# Design review: an antibody Fv against rice ORR12

The starting design was an antibody Fv modelled against a largely helical face of ORR12, a two-component response regulator from rice.

Target: MSSPHVLVVDDTLVDRHVVSMALMRHNVRVTAVESVMQALMFLDSEHDVNMIVSDYCMPDMTGYDLLMEVKKSPKLAHLPVVIASSDNIPERIRKCLDGGAKDYILKPVKIVDLPRILNYI

Starting design: VH: QVQLVQSGAEVKKPGASVKVSCKASGYTLTINLINWVRQAPRQGLEWMGMIELNTGGTRYAQKFKDRVTMTRDTSTSTVYMELSSLRSEDTAVYYCARLLALPDGSLSIYWGQGTLVTVSS VL: DIVMTQTPLSLSVTPGQPASISCRSSESFEELGLFTLLYWYLHKPGQPPQLLIYLADKRASGVPDRFSGSGSGTDFTLKISRVEAEDVGVYYCMQEYGDLYTFGGGTKVEIK

Predicted structure:
């Protein structure tokens, strides 16, 4: 039985890499993409993703847009979505949580954040 | 099987530029970073920078940031490292190294064979 | 800038005996609540560097179990439980922080 699989969505190389390595340290398989469109294309194919961790601010579409697409899809709506953002903006945080995100984590993702994130799988 | 094949040895004069290629083969939907590392004679390993093959995102070591440019060609899965304004102390073996997450959740780093660049008058 | 200091600079070992190499970082990322991304490499003469350990303590694929990594904070150790002739070379630690990588100065391991 394979380990959990997380889809990481972030247009910033450093942030995407840090989150991915943190997950891999906890024996999580990672697929990392740079945009909402790439994420949706990956999720449209056959996959075994257990969770999505997405940045908010990305070119063309936001992490909120991704959240909405995931939650309205009967195939994907069960997937927990965690937003990881550099911005501590209360209105944005509330919007994501109200939209069905499991959590909103401030970057950089820290050691104390990982058990909380993994618990949503 | 992941292989990295670098371009051949170069001899350059001071003030010239060199462009070393690194062709990566194999499946790349996971973490896929190409690092450039060099070793001058009787010196240790020195990191120069990295490029993400899937996005073209780059980061450069402070020492080289004004002289190095890394680029990619996604159609051939090839990255390039160009170092300008060459000096005799740039004589070194230049390596590309690919950081890759494997399907079993482990991490591997694959190294190219190295490219000797000799800078002499 | 992060400085990675390796000790010893060289090590001469009788075959079959253990060896231990230390690597110290000038910064403690764990005190800031951040992850430590530490690697160990072996650079044998005439070959490209070979990954031994990633994430401080995970063995890379194909690496014999006589190699082990440990440590946290600023202090990291590579141990070889029984040095063999094929283990000769220069060992490097490398720390990754964000998008920056820093190699240690290297530790040369030789057979006595």
């Amino acid at each position: 039985m394979s380990s959990p699989h997380v889809l990481v969505v972030d247009d910033t190389l450093v942030d995407r890499h840090v989150v991915s390595m943190a997950l891999m340290r906890h024996n999580v398989r990672v697929t990392a993409v740079e945009s909402v469109m790439q994420a949706l294309m990956f999720l449209d194919s056959e996959h075994d993703v257990n969770m999505i961790v997405s940045d908010y601010c990305m070119p063309d579409m936001t992490g909120y847009d991704l959240l909405m697409e995931v939650k309205k899809s009967p195939k994907l709506a069960h997937l927990p979505v965690v937003i990881a953002s550099s911005d501590n903006i209360p209105e944005r945080i509330r919007k994501c949580l109200d939209g069905g995100a499991k959590d909103y984590i401030l970057k950089p993702v820290k050691i104390v954040d990982l058990p909380r994130i993994l618990n949503y799988i | 099987q992941v292989q990295l094949v670098q371009s051949g040895a170069e001899v350059k004069k001071p003030g010239a530029s060199v462009k070393v290629s690194c062709k990566a083969s194999g499946y790349t939907l996971t973490i896929n970073l190409i690092n450039w590392v060099r070793q001058a004679p009787r010196q240790g390993l020195e990191w120069m920078g990295m490029i993400e093959l899937n996005t073209g995102g780059t980061r450069y070591a402070q020492k080289f940031k004004d002289r190095v440019t890394m680029t990619r060609d996604t159609s051939t899965s090839t990255v390039y490292m160009e170092l300008s304004s060459l000096r005799s102390e740039d004589t070194a073996v230049y390596y590309c190294a690919r950081l890759l997450a494997l399907p079993d959740g482990s991490l591997s780093i694959y190294w190219g064979q190295g490219t000797l660049v000799t800078v002499s008058s | 800038d992060i400085v990675m200091t390796q000790t010893p600079l060289s090590l001469s070992v009788t075959p079959g005996q253990p060896a231990s190499i230390s690597c110290r970082s000038s910064e403690s990322f764990e005190e800031l609540g951040l992850f430590t991304l530490l690697y160990w490499y072996l650079h044998k003469p005439g070959q490209p560097p070979q990954l031994l350990i990633y994430l401080a303590d995970k063995r890379a694929s194909g690496v014999p179990d006589r190699f082990s990594g440990s440590g946290s904070g600023t202090d990291f150790t590579l141990k070889i439980s029984r040095v063999e002739a094929e283990d000769v070379g220069v060992y490097y630690c490398m720390q990754e922080y964000g998008d920056l990588y820093t190699f240690g100065g290297g530790t040369k391991v030789e057979i006595k």

Numbering is sequential along each chain. Binder residues are marked VH or VL, and unmarked residues belong to the target.

VH lay across the helix running from L13 to M24, with a salt bridge to R16. VL met the same helix at H17, M21, A22 and R25, while its CDR-L1 reached the stretch from P108 to L114. All structures and outcomes here came from computation, not from experiment.

## VH E52D + VL G98L

VH E52 in CDR-H2 rested against L13 and formed the R16 salt bridge, while VL G98 in CDR-L3 grazed V14. Predicted affinity after both swaps stood level with the start, and neither was kept. The shorter aspartate held the bridge but lost L13, and the leucine only brushed V14 and V18.

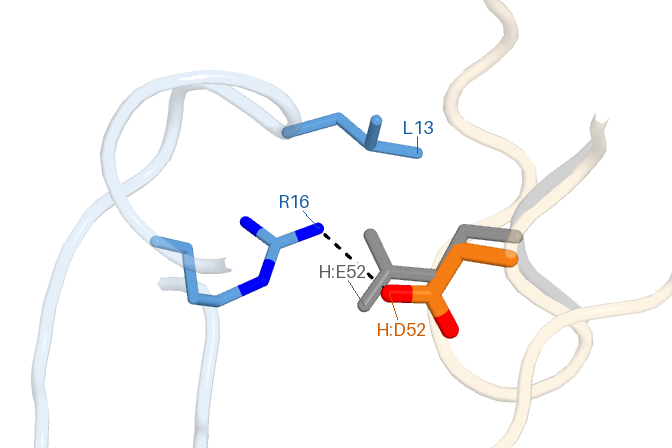
VH E52D beside L13 and R16, with the old side chain gray, the new one orange and target residues blue. Dashes in these pictures mark polar contacts in a single prediction; the text follows the consensus of the predictions, so the two can differ.

## VH T55D + VL F35L

VH T55 touched E34, and VL F35 nestled among A22, K110, I111 and L114. Carrying these swaps, the binder was impaired in predicted binding. No reliable pose emerged. An acid beside E34 or a smaller side chain in the hydrophobic patch could have been responsible.

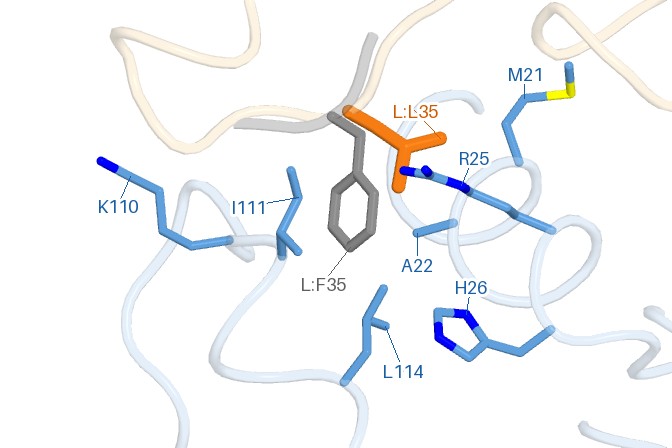
VL F35L among target residues including A22, K110, I111 and L114.

## VH E52L + VL K58L

Leucines replaced VH E52, the partner of R16, and VL K58 in CDR-L2, which lay against R25 and hydrogen-bonded to N27. The pair was expected to lower affinity sharply. The pose was uncertain, but leucine can form neither polar link, so either loss may have mattered.

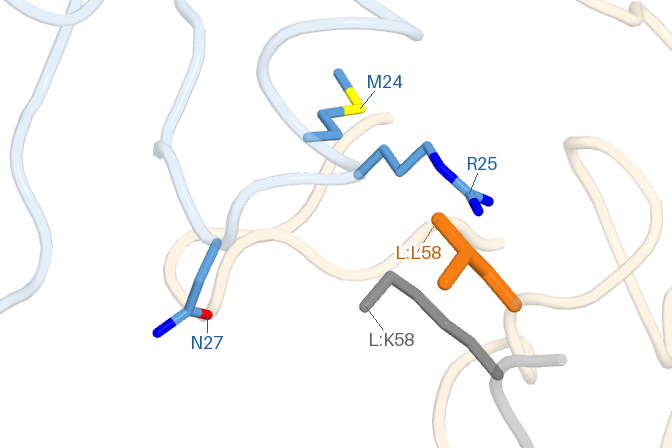
VL K58L beside M24, R25 and N27.

## VH T55H + VL Y39I

This variant altered VH T55, next to E34, and VL Y39, which contacted M21. The modelled interface was less stable. Without a dependable pose, the cost could not be traced to either swap.

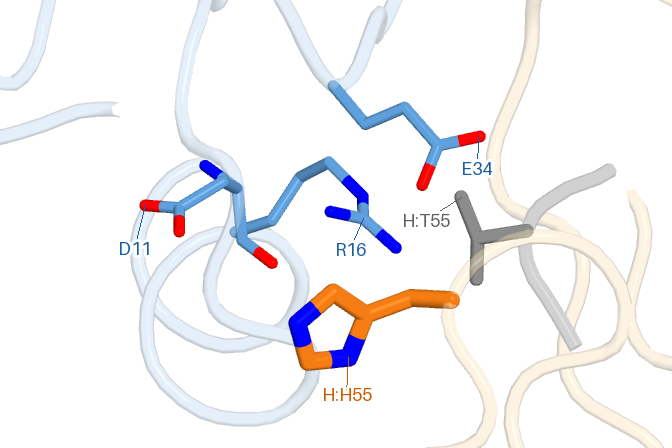
VH T55H near D11, R16 and E34.

## VL G33S + VL D99G

VL G33 shared a backbone hydrogen bond with I111, and VL D99 skimmed V14. Computed affinity stayed level with the start, which remained the best design so far. Serine kept the bond, which needs no side chain, and added contact with K110. Glycine made no lasting contact.

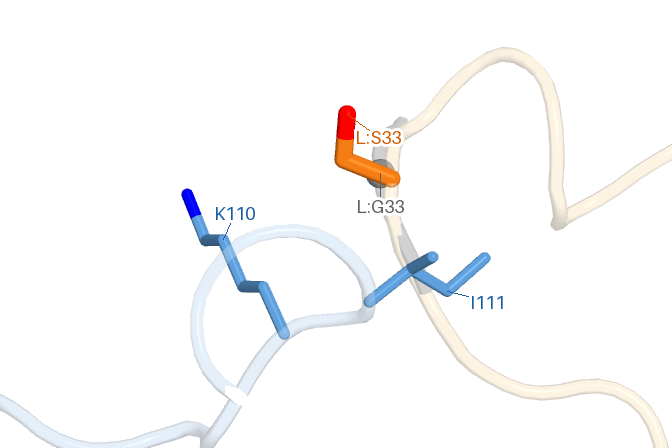
VL G33S beside K110 and I111.

## VL L55E + VL G98F

VL L55 in CDR-L2 covered M21, M24 and R25, whereas VL G98 hardly reached V14. With these swaps, predicted binding was slightly impaired. Glutamate formed a salt bridge with R25, phenylalanine stayed marginal, and the pose shifted. The bridge may not have repaid the lost methionine packing.

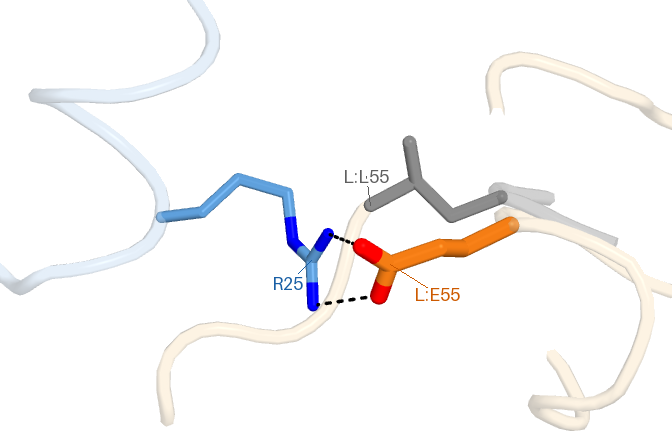
VL L55E beside R25, with the old binder laid onto the new pose.

## VH L33Y + VL Y101N

VH L33 in CDR-H1 sat against L13 and H17, and VL Y101 brushed H17. The swaps were expected to leave affinity intact and were not kept. The new tyrosine retained only H17, and asparagine had no steady partner. Fresh contacts from VH T30 may have compensated.

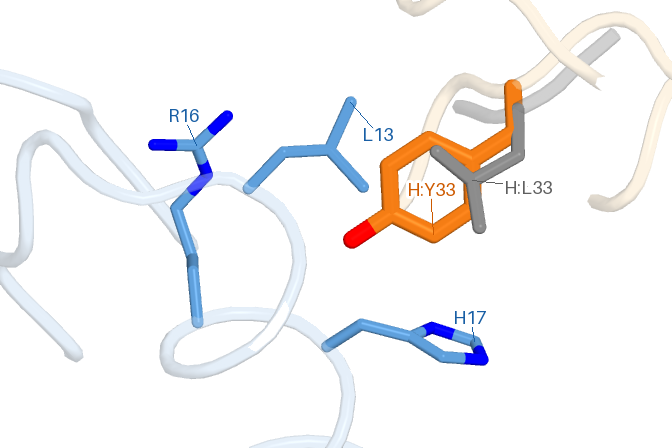
VH L33Y near L13, R16 and H17.

## VH P103E

VH P103 in CDR-H3 only grazed R29. With glutamate there, the modelled interface was about as stable as before, and the start was retained. The acid formed no salt bridge with R29, suggesting that a nearby opposite charge was not enough.

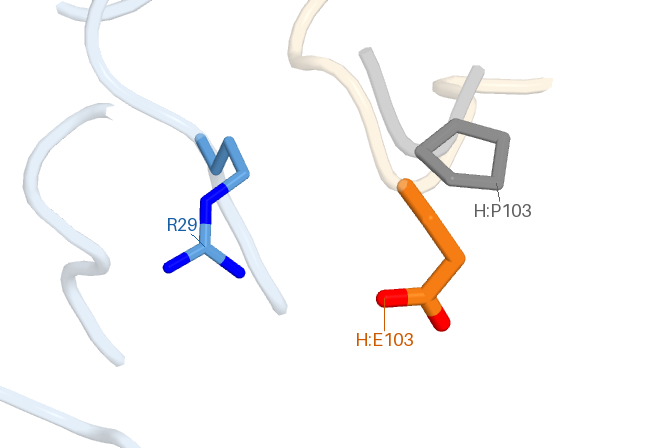
VH P103E near R29.

## VH L107V

VH L107 in CDR-H3 spanned M21 and M24. Predicted affinity after the swap fell below that of the start. Valine touched only M24, probably because it was too short to cover both methionines.

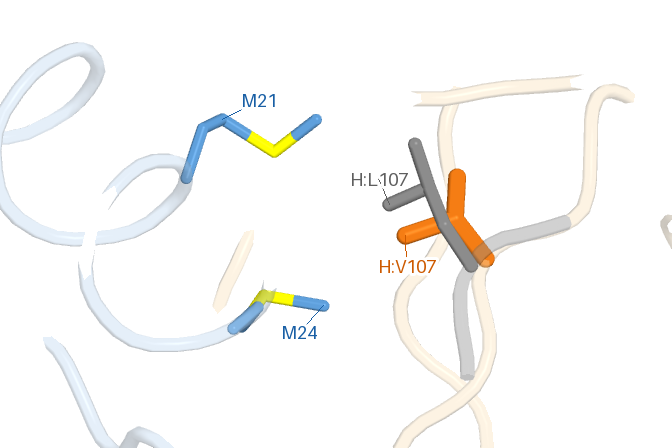
VH L107V beside M21 and M24.

## VH G57Q + VL L37F

VH G57 in CDR-H2 scarcely met L13, and VL L37 in CDR-L1 leaned on M21. Carrying both swaps, the binder was greatly improved in predicted binding and became the best design so far.

Glutamine packed against L13 and hydrogen-bonded to the backbone of D11 and L13. Phenylalanine covered A22 as well as M21, and VL E30 gained a salt bridge with R25. Both larger side chains plausibly filled unused space, though their contributions were not separated.

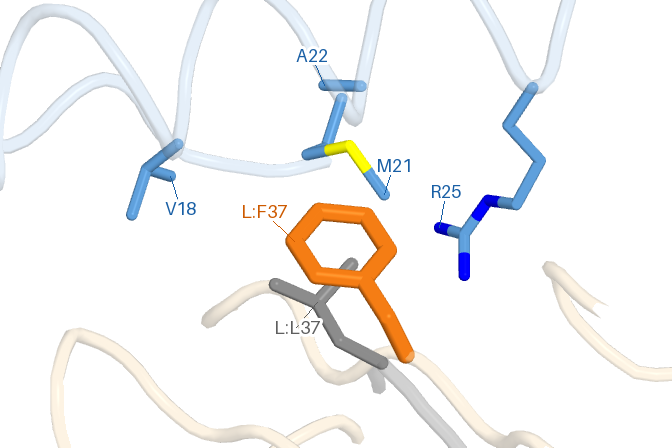
VL L37F among V18, M21, A22 and R25.

## VL G33D + VL Y39L

In this new background, VL G33 still bonded to the I111 backbone and VL Y39 touched M21. The pair was expected to leave affinity unchanged and was set aside. Aspartate added packing from K110 to V112 and hydrogen bonds to the I111 and V112 backbone, while leucine lost M21. Gain and loss may have cancelled.

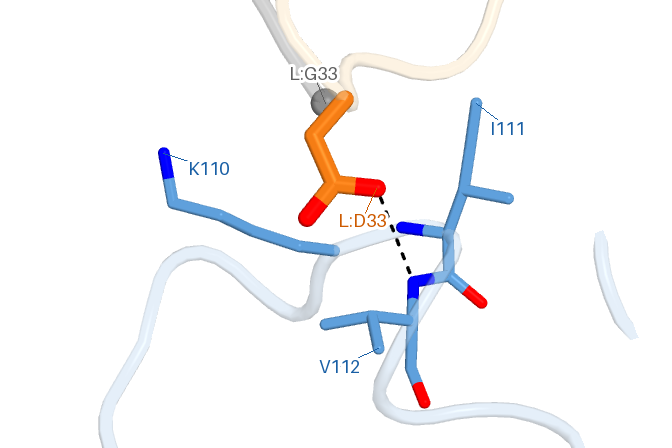
VL G33D beside K110, I111 and V112.

## VH L33Y

Tyrosine again replaced VH L33 against L13 and H17, this time alone. The modelled interface was less stable than that of the best design so far. Tyrosine kept both contacts and hydrogen-bonded to H17, but the VL E30 bridge to R25 and some packing on M24 and E34 disappeared. The bulkier ring may have disturbed the fit in this background.

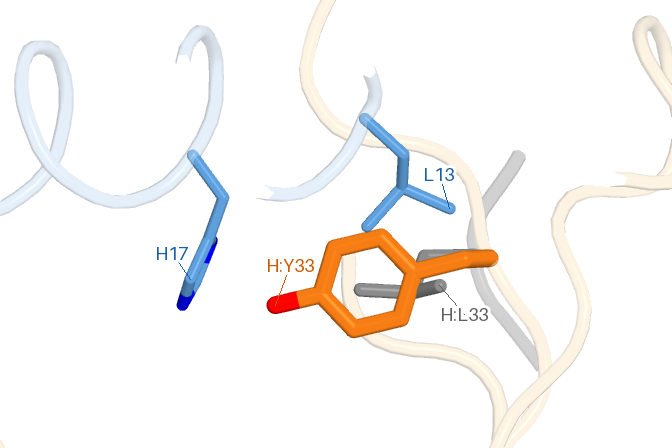
VH L33Y beside L13 and H17.

## VL F35D

VL F35 now lay among V18, A22, V109, K110, I111 and L114. Computed affinity with aspartate was probably below that of the best design so far. The acid formed a salt bridge with R25 but kept only I111 of those partners, apparently a poor trade for broad hydrophobic packing.

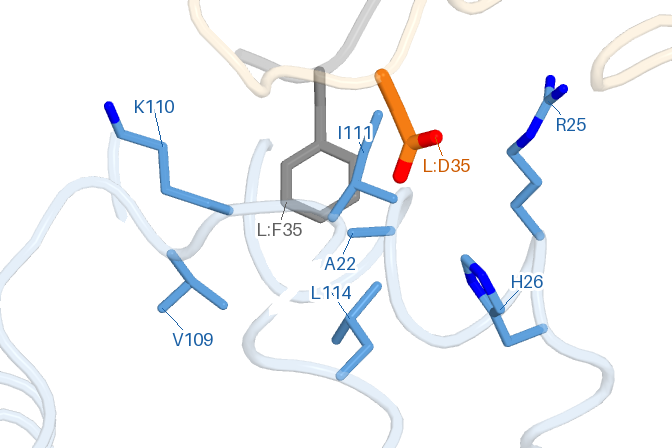
VL F35D among target residues including A22, R25, I111 and L114.

## VH E52D

VH E52 touched L13, paired with R16 and sat close to the like-charged E34. With aspartate as the only swap, predicted binding was impaired. All three relationships persisted, so the contacts did not explain the decline.

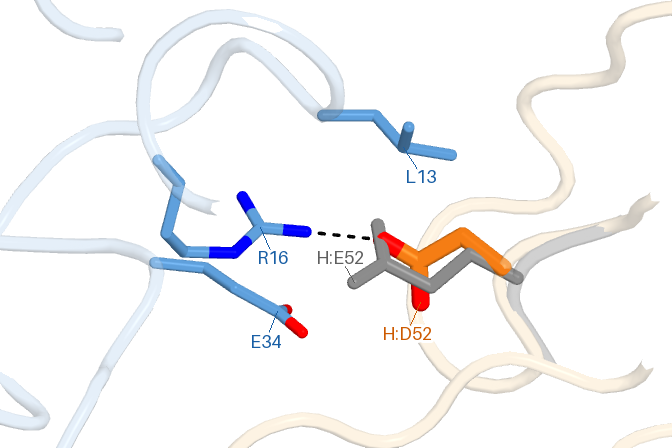
VH E52D near L13, R16 and E34.

## VH L99Q + VL E96D

VH L99 in CDR-H3 skimmed H17, while VL E96 in CDR-L3 packed against that histidine and hydrogen-bonded to it. Together the swaps were expected to raise affinity, and both were carried forward. Aspartate kept the hydrogen bond, glutamine lightly touched H17 and M21, and VL L34 gained contact with P108. These small changes did not clearly account for the gain or single out either swap.

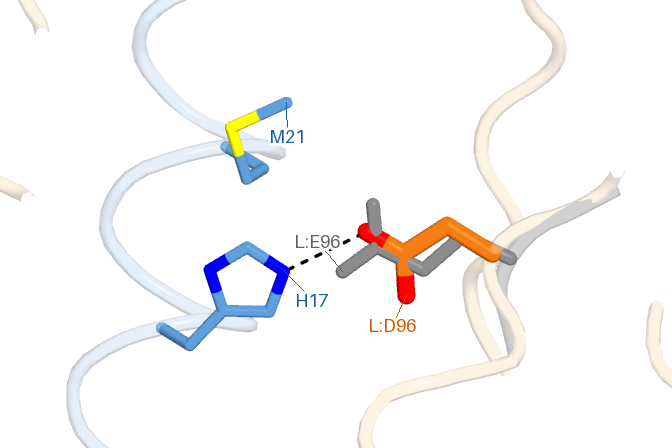
VL E96D beside H17 and M21.

## VL F37Y

This swap added a hydroxyl to the VL F37 ring lying on M21 and A22. The modelled interface was far less stable. Tyrosine kept that packing and even hydrogen-bonded to the backbone of V18 and A22, but VH L33 lost H17 and VH N54 lost a hydrogen bond to E34. Burying a polar group in this hydrophobic spot may have cost more than the new bonds returned.

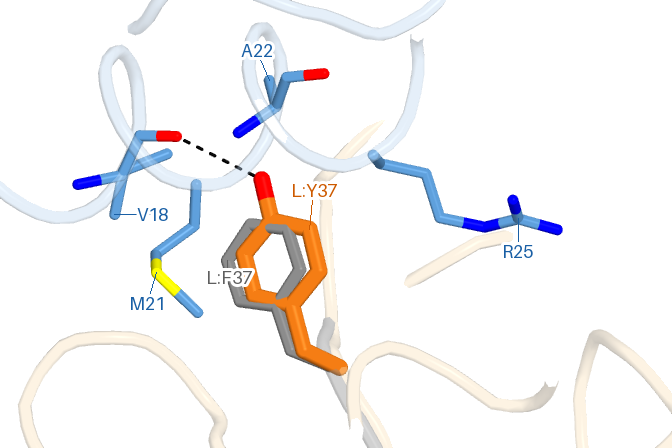
VL F37Y among V18, M21, A22 and R25.

## VH D104Q

VH D104 in CDR-H3 made glancing contact with R29. Predicted affinity after the swap stood level with that of the best design so far, which was retained. Glutamine was equally peripheral, suggesting that the charge mattered little.

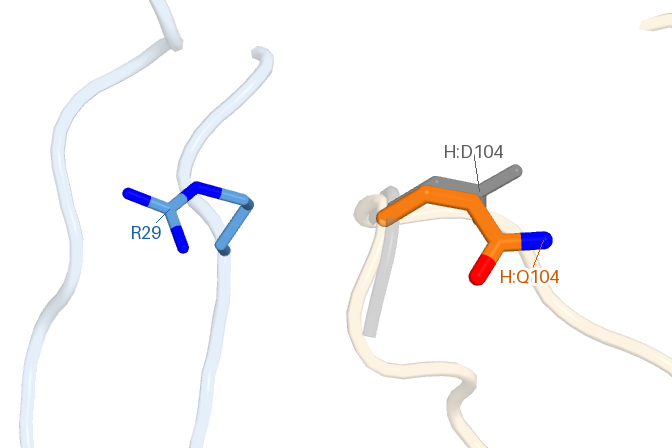
VH D104Q near R29.

## VL D99A

VL D99 in CDR-L3 by now rested on V14. Carrying alanine, the binder was slightly improved in predicted binding, and the swap was kept. Alanine packed against H17 instead, although VH L33 and VL Y101 lost their contacts with that histidine. Removing a charge from beside the hydrophobic V14 may have helped.

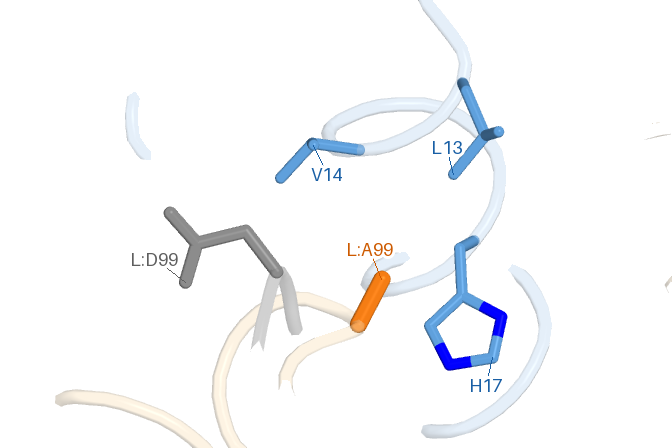
VL D99A near L13, V14 and H17.

## The final design and what the target wants

The best design overall carried VH G57Q + VH L99Q + VL L37F + VL E96D + VL D99A. Its interface was confidently modelled, and its predicted binding was far better than that of the start.

Final design: VH: QVQLVQSGAEVKKPGASVKVSCKASGYTLTINLINWVRQAPRQGLEWMGMIELNTGQTRYAQKFKDRVTMTRDTSTSTVYMELSSLRSEDTAVYYCARQLALPDGSLSIYWGQGTLVTVSS VL: DIVMTQTPLSLSVTPGQPASISCRSSESFEELGLFTFLYWYLHKPGQPPQLLIYLADKRASGVPDRFSGSGSGTDFTLKISRVEAEDVGVYYCMQDYGALYTFGGGTKVEIK

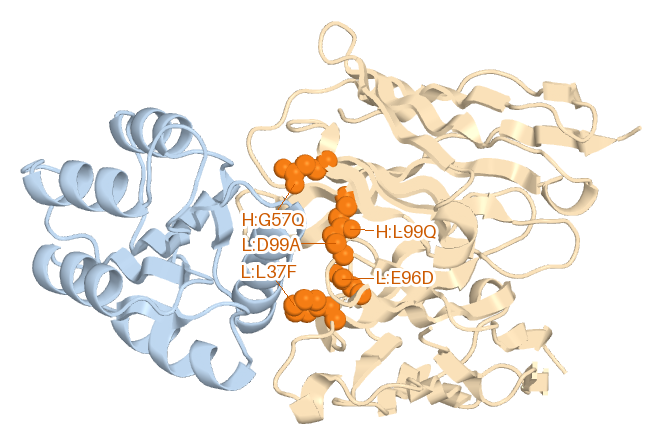
The whole final complex, with the target pale blue, the binder pale orange and side chains that differ from the start as orange spheres.

The predictions favored hydrophobic cover over M21, A22, M24 and the neighboring I111 patch. That meant phenylalanines at VL 35 and VL 37, and leucines at VH 107 and, less certainly, VL 55.

Around this core they favored well-placed polar groups: VH Q57 on the D11 and L13 backbone, VH E52 against R16, and VL D96 on H17, accompanied by VH Q99. The larger gains came from paired swaps, so those pairs are best kept together. VL K58 bonded to N27, the VL G33 backbone bonded to I111, and a small, neutral alanine was slightly preferred at VL 99.

The predictions argued against a hydroxyl on the VL 37 ring, a shorter side chain at VH 107 and, in the improved background, aspartate at VH 52 or tyrosine at VH 33. More tentatively, they disfavored trading hydrophobic packing for a salt bridge with R25. Changing charge near R29 offered no predicted benefit.